# Shaping a nanobody against an anti-sigma factor antagonist

Target, an anti-sigma factor antagonist from Rhodospirillales: MEKRGIQYRLADDGDHLTVALEGRLDFAAERQFQELLADLVVSRKRRVTFDLSGLSHIDSVGLGLLYIAREDLGKVNIALALLRPRETVLRMLELTETTKIFAITR

Starting binder, a 118-residue nanobody: QVQLQESGGGLVQAGGSLRLSCAGSGRTFNIREIAWFRQAPGKEREFVSSIRVISDGTVYRDSVKGRFTIARDNAANAVYLQMNSLKPEDTAVYYCAASLYGSDEKYWGQGTQVTVSS

Here is the predicted structure of the unmutated complex.
């Protein structure tokens, strides 16, 4: 059973950090995501991309985490983009009109 | 699973320098922080230095400030500890450890021996 929240992989390109999310972005990922976000806010990056290509699931809690990240990073002038949401995750973003709020690359 | 491998230990005279490396293998995981600890015979393992992977924020034990420098190599997926002005009391097995987001557990390397002769 996949019970340990979400996995993060980082690709640091100086001013641009890519965070690949793997697994499920739901309530079980909340602690991990909030801890990650706290470090992103103080990272002094100009751009952060969440790569969603490995994300198999997102629910209303996970959407809330993405909105919190957009707000918090925006307060410190870090641009946030989403990359390659797939299948059910893409559908969820479309149905909730989240695709209209974030910069998304397919 | 994070797998850590230390290297760069050895024997050096007081006042000398060594550079330790901590290389990760396997798939990258929720790594928040890489830290160096050391353990001398008959003593408890003690914190030496750490670096936050995302922010590059660093922390040092007071006794090594100004002598040791921790840094990440952006290209090599590795962390190193530059140890200058070494003293006999720095003699220990040095371990690197990874801390993960959302976990209180640490993942440890096997350790590398540093011996500083007077």
């Amino acid at each position: 059973m996949e019970k340990r929240g979400i996995q993060y992989r980082l690709a640091d390109d100086g001013d641009h950090l890519t965070v690949a999310l793997e697994g499920r972005l739901d309530f079980a990922a909340e602690r991990q995501f909030q801890e990650l976000l706290a470090d992103l806010v103080v990272s002094r990056k100009r751009r952060v991309t969440f790569d969603l290509s490995g994300l198999s699931h997102i629910d209303s809690v996970g959407l809330g985490l993405l909105y919190i990240a957009r707000e918090d990073l925006g307060k410190v002038n870090i641009a946030l983009a989403l990359l390659r949401p797939r299948e059910t995750v893409l559908r969820m973003l479309e149905l909730t009109e989240t695709t209209k709020i974030f910069a998304i690359t397919r | 699973q994070v797998q850590l491998q230390e290297s760069g230990g050895g024997l050096v005279q007081a006042g000398g320098s060594l550079r330790l490396s901590c290389a990760g293998s396997g798939r990258t995981f929720n790594i928040r922080e890489i830290a160096w600890f050391r353990q001398a015979p008959g003593k408890e393992r003690e914190f030496v230095s750490s670096i936050r992977v995302i922010s590059d924020g660093t922390v040092y034990r007071d006794s090594v400030k100004g002598r040791f420098t921790i840094a990440r190599d952006n290209a090599a997926n590795a962390v190193y500890l530059q140890m200058n002005s070494l003293k006999p009391e720095d003699t220990a097995v040095y371990y690197c450890a990874a801390s993960l987001y959302g976990s209180d557990e640490k993942y440890w390397g096997q350790g590398t021996q540093v011996t500083v002769s007077s």

The site combined target strand residues, including Y8 and L10, with a helical face bearing Q32, E35, L36 and D39. Numbering runs sequentially along each chain, without an antibody scheme. All structures and outcomes here were computed, and none was measured. Each variant was built on, and compared with, the best design so far, called the template.

## CDR1 and its neighbors along the strand

The binder was first altered by two swaps, N to Y at position 30 and Y to H at position 101. N30 had touched target Q7 and Y8, while Y101 lay against target Y8, E35 and L36 and hydrogen-bonded to D39. The predicted grip was greatly loosened. H101 kept those partners, but binder I54 lost target L17 and L36. The pair may have disturbed neighboring packing, and the template stayed.

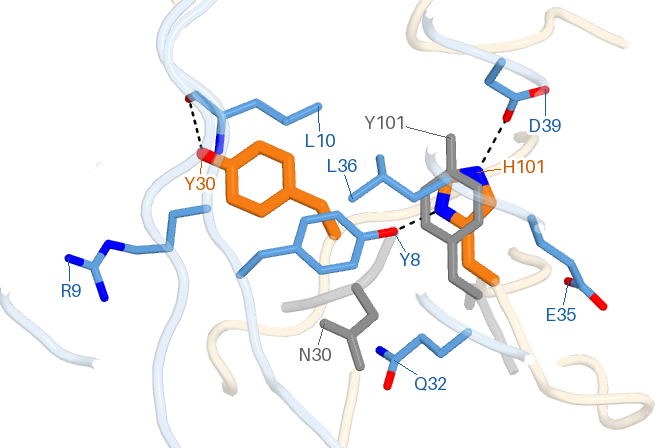
Y to H at position 101 and N to Y at position 30 near target Y8, E35 and D39, with old side chains gray, new ones orange and target residues blue. The close-ups each come from a single predicted structure, whose polar contacts are dashed; the text counts only contacts that most of the models share.

The next variant carried F to L at position 29 and N to H at position 30, where both old residues had touched target Q7. It looked like a worse binder in the model. L29 met target R9 and H30 stayed beside Q7 and Y8, but binder Y101 lost Y8 and I54 lost L36. A ring at position 30 may have fitted the strand poorly.

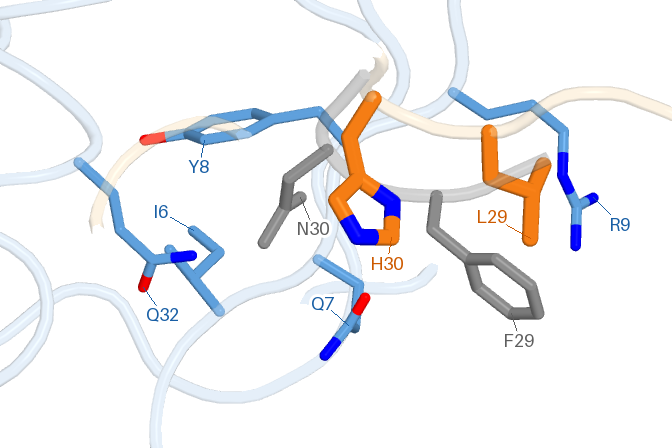
N to H at position 30 and F to L at position 29, beside target Q7, Y8 and R9.

For I to A at position 31, where the old residue had no steady target contact, the predicted binding verdict was favorable. A31 only grazed target Y8 and L10, but binder N30 gained contact with R9 and new hydrogen bonds to Y8 and the L10 backbone. Removing bulk probably let CDR1 settle against the strand. This became the template.

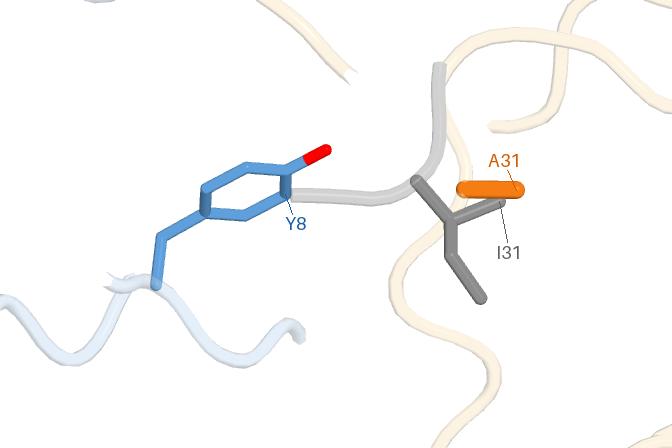
I to A at position 31, near target Y8.

F to L at position 29 was then paired with S to R at position 103. F29 now had no steady contact, and S103 only brushed target R31. Predicted affinity was neither raised nor lowered appreciably. L29 stayed free and R103 skimmed target R4 and R31, suggesting that both positions were peripheral. Neither swap was kept.

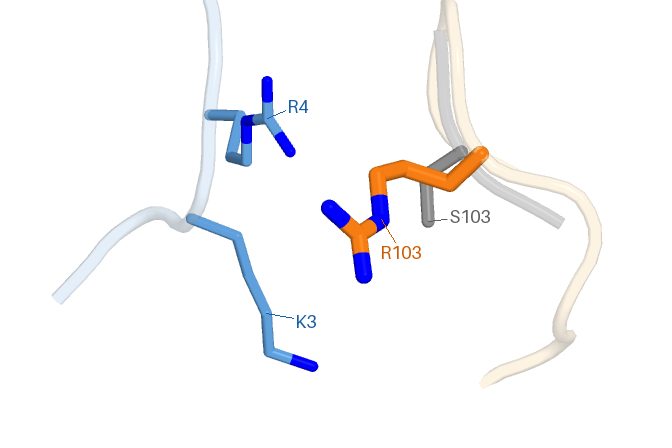
S to R at position 103, near target K3 and R4.

Next came T to Q at position 28 and N to D at position 30. T28 had rested on target R9, and N30 had bonded to Y8 and L10. The modelled grip remained about as it was. Q28 lost R9, and binder R27 approached that like charge, but D30 reproduced the contacts of N30, probably thanks to its similar shape. The template stood.

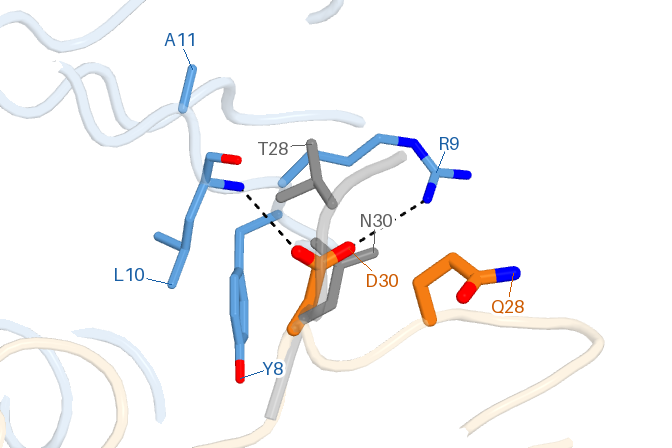
N to D at position 30 and T to Q at position 28, along target Y8, R9 and L10.

## CDR3 between strand and helix

Another variant combined A to S at position 31, which had grazed target Y8 and L10, with Y to S at position 101, which had spanned from Y8 to D39. It was predicted to be a worse binder. The pose shifted, S101 reached only target Q7 and Y8, and binder N30 lost its strand hydrogen bonds. Serine was probably too short to bridge strand and helix, although S31, now without steady contact, may have contributed.

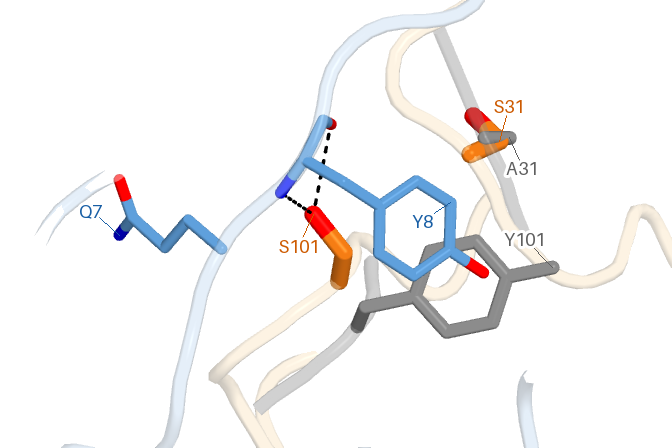
Y to S at position 101 and A to S at position 31 near target Q7 and Y8, with the old binder overlaid on the new pose.

L to F at position 100 came with G to F at position 102. L100 had brushed target Y8, and G102 had offered a backbone hydrogen bond to E35. The computed verdict on binding was favorable. F100 rested against Y8, while F102 nestled among target I6, Y8, A29, Q32 and F33, its backbone bonding to Q32. Covering this largely nonpolar pocket plausibly outweighed the lost salt bridge between binder R72 and target D12. Both swaps entered the template.

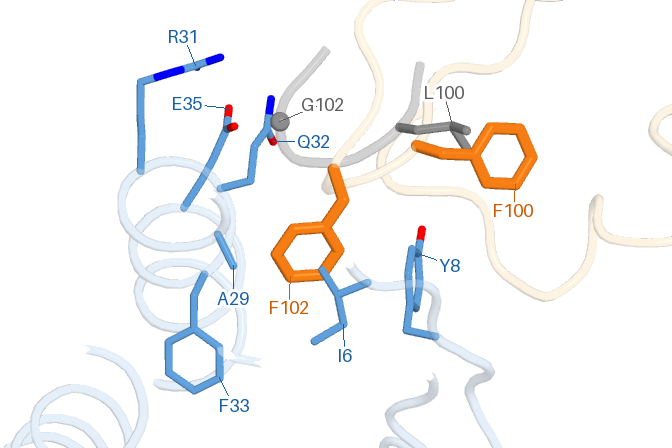
G to F at position 102 and L to F at position 100, with target I6, Y8, A29, Q32 and F33.

## The flanks of the interface

Two further swaps were R to K at position 32 and I to H at position 54. Binder R32 had formed a salt bridge with target E35, and I54 had lain against L10, L17, D39 and L40. Predicted affinity was lowered. K32 preserved the bridge, while H54 bonded to target D12 and left D39 and L40. Binder F102 also lost target A29. A polar ring probably suited the leucine patch less well, though neither swap was tested alone.

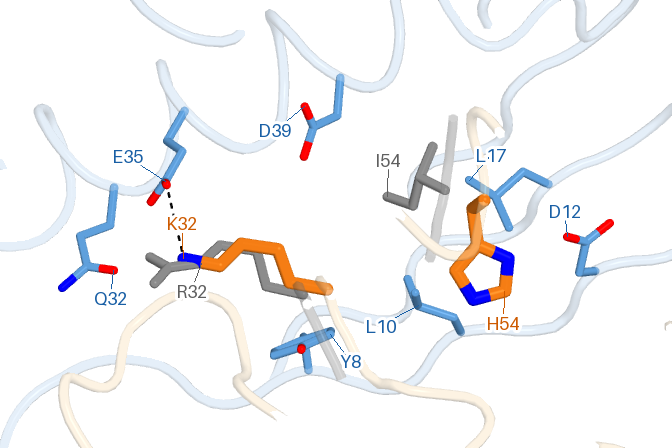
I to H at position 54 and R to K at position 32, near target L10, D12, L17 and E35.

The binder then received N to S at position 30 and S to E at position 103. N30 had held the strand from target Y8 to L10, and S103 had skimmed Q32. The predicted grip was tightened. S30 kept both hydrogen bonds and rested on R9 and L10, E103 still only skimmed Q32, and binder D104 lost its salt bridge to target R31. These contacts did not clearly explain the gain. Both swaps were carried forward.

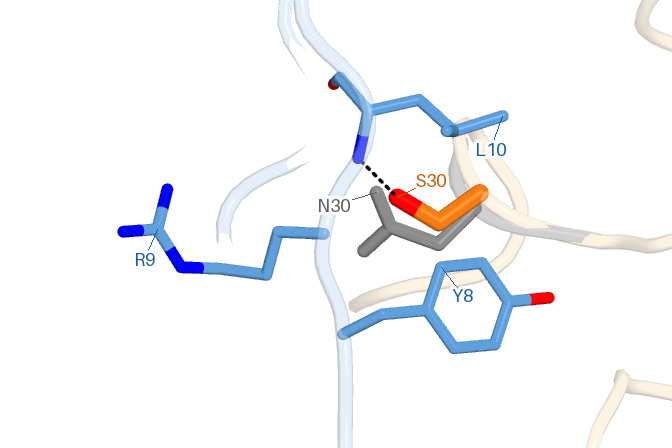
N to S at position 30, against target Y8, R9 and L10.

## The CDR3 tip

One variant carried only Y to I at position 101. The tyrosine had touched target Y8, E35 and L36 and hydrogen-bonded to Y8 and D39. The variant looked like a far worse binder in the model. I101 kept much of the packing but neither bond, and binder S30 lost its hold on target R9 and L10. Tyrosine's reach and hydroxyl apparently both anchored the loop and supported CDR1.

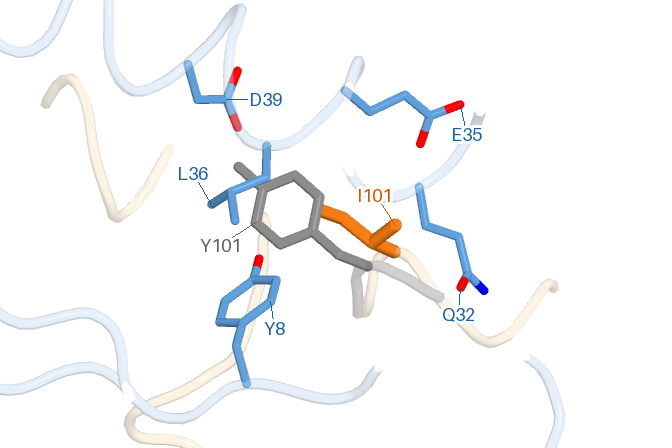
Y to I at position 101, among target Y8, E35, L36 and D39.

For F to Y at position 102, where the old ring had filled the pocket around target I6, A29 and F33, the predicted verdict was unfavorable. Y102 touched only target Q7, although the bridge from binder R72 to target D12 returned. The pocket probably had no room or bonding partner for the added hydroxyl.

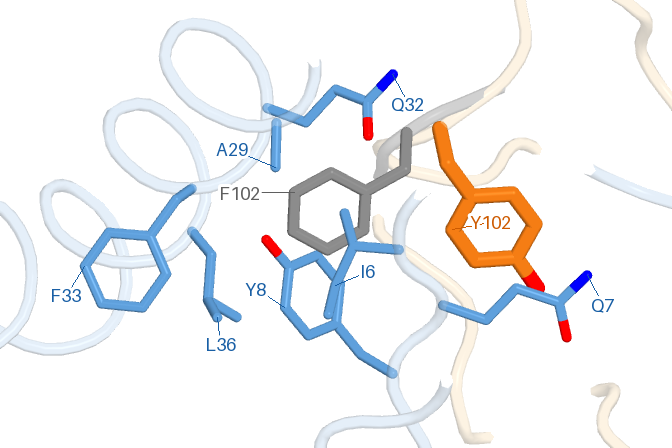
F to Y at position 102, with target I6, Q7, A29 and F33.

Y to L at position 101 and F to L at position 102 replaced the ring reaching target D39 and the ring in the pocket. Computed affinity was sharply lowered. L101 lost target L36 and D39, and L102 retained only Q32. Nonpolar character alone seemed insufficient without the reach and flat shape of the rings.

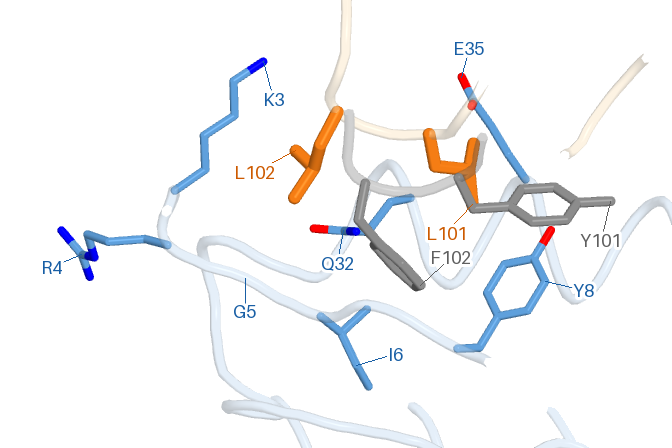
F to L at position 102 and Y to L at position 101, near target I6, Y8, Q32 and E35.

The same two anchors were altered by Y to W at position 101 and F to H at position 102. The modelled grip was greatly loosened. W101 added target L10 but made no bond to D39, and H102 left the pocket for Q7 while keeping its backbone bond to Q32. Ring size and polarity apparently mattered as well as aromaticity.

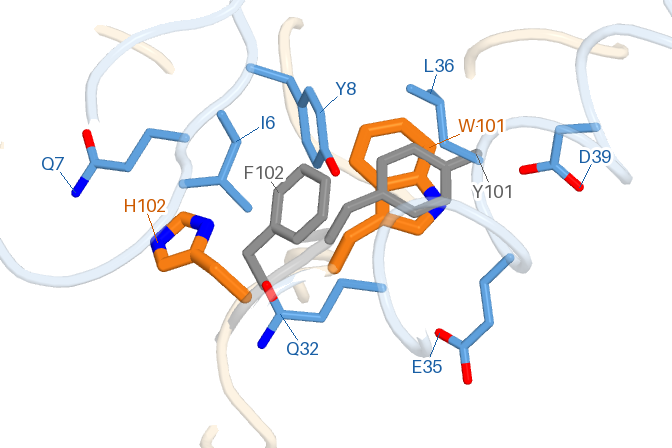
Y to W at position 101 and F to H at position 102, near target Q7, Y8, L36 and D39.

Another variant put Y to N at position 101 with F to I at position 102, again replacing the D39 partner and the pocket ring. It was predicted to be a far worse binder. The pose moved, leaving N101 grazing target Q32 and I102 against E35. Both side chains probably lacked the reach to hold the original arrangement.

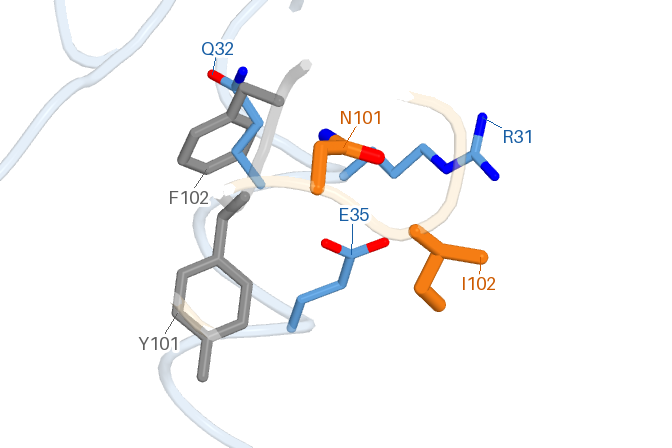
F to I at position 102 and Y to N at position 101 near target R31, Q32 and E35, with the old binder overlaid on the new pose.

F to A at position 100, which had leaned on target Y8, was combined with F to Y at position 102, the pocket position. The predicted verdict was strongly unfavorable. A100 made no steady contact, Y102 touched only target Q7 and Q32, and binder S30 and Y101 lost their backbone bonds to Y8. The drop exceeded that with Y102 alone, suggesting that F100 helped brace the interface.

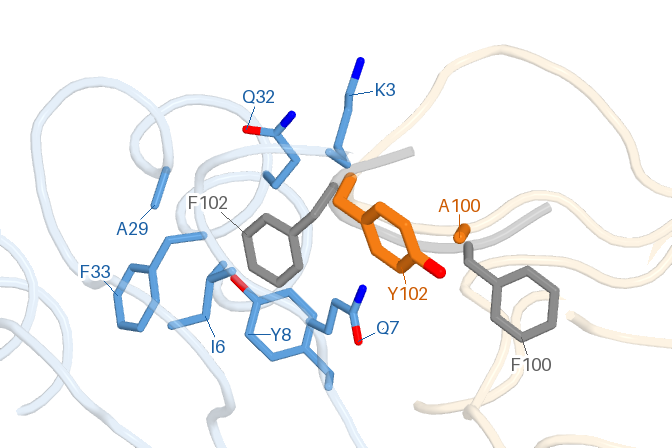
F to Y at position 102 and F to A at position 100, around target I6, Q7, Y8 and F33.

## CDR1 and CDR2

S to H at position 30 was paired with S to D at position 55. S30 had bonded to the target strand, and S55 had touched V42. Predicted affinity was lowered. H30 kept the strand contacts, but D55 moved to target S43, binder R52 lost its salt bridge to D39, and I54 lost L10. The acidic side chain may have unsettled CDR2 near target D39, though H30 could also have contributed. The template stayed.

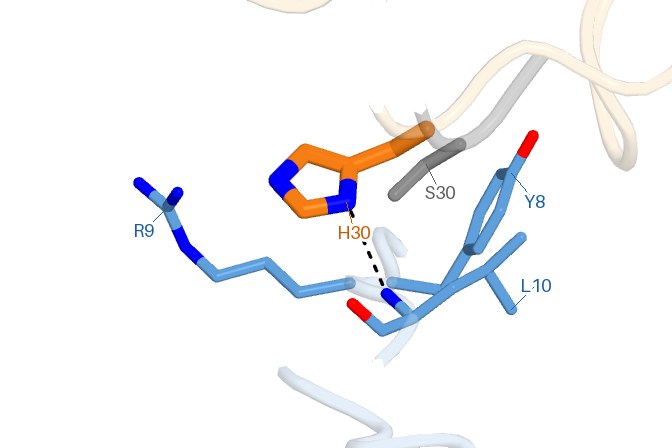
S to H at position 30, beside target Y8, R9 and L10.

## What the target wants from a binder

The best design overall carried S30, A31, F100, F102 and E103. It had a confidently modelled interface and was predicted to bind far better than the starting nanobody.

Its sequence: QVQLQESGGGLVQAGGSLRLSCAGSGRTFSAREIAWFRQAPGKEREFVSSIRVISDGTVYRDSVKGRFTIARDNAANAVYLQMNSLKPEDTAVYYCAASFYFEDEKYWGQGTQVTVSS

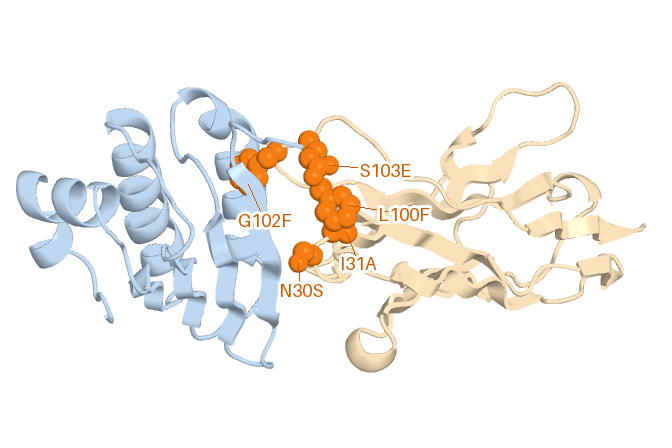
The whole final complex, with the target pale blue, the binder pale orange and side chains that differ from the start as orange spheres.

The predictions favored an aromatic CDR3 tip: F100 against target Y8, Y101 spanning from Y8 to D39, and F102 in the pocket lined by I6, A29 and F33. Along the strand they favored a compact polar residue at binder position 30, with alanine beside it. Around this core, binder R32 and R52 paired with target E35 and D39, nonpolar I54 covered the leucine patch, and S55 met V42. Binder positions 28, 29 and 103 appeared more tolerant.

Every variant that replaced Y101 or F102 was predicted to bind worse, even when the new residue was another aromatic. Rings at position 30, histidine at 54 and aspartate at 55 also appeared only in weaker predicted binders, though always alongside another swap. Above all, the predictions favored keeping the CDR3 rings seated, even at the cost of a peripheral salt bridge.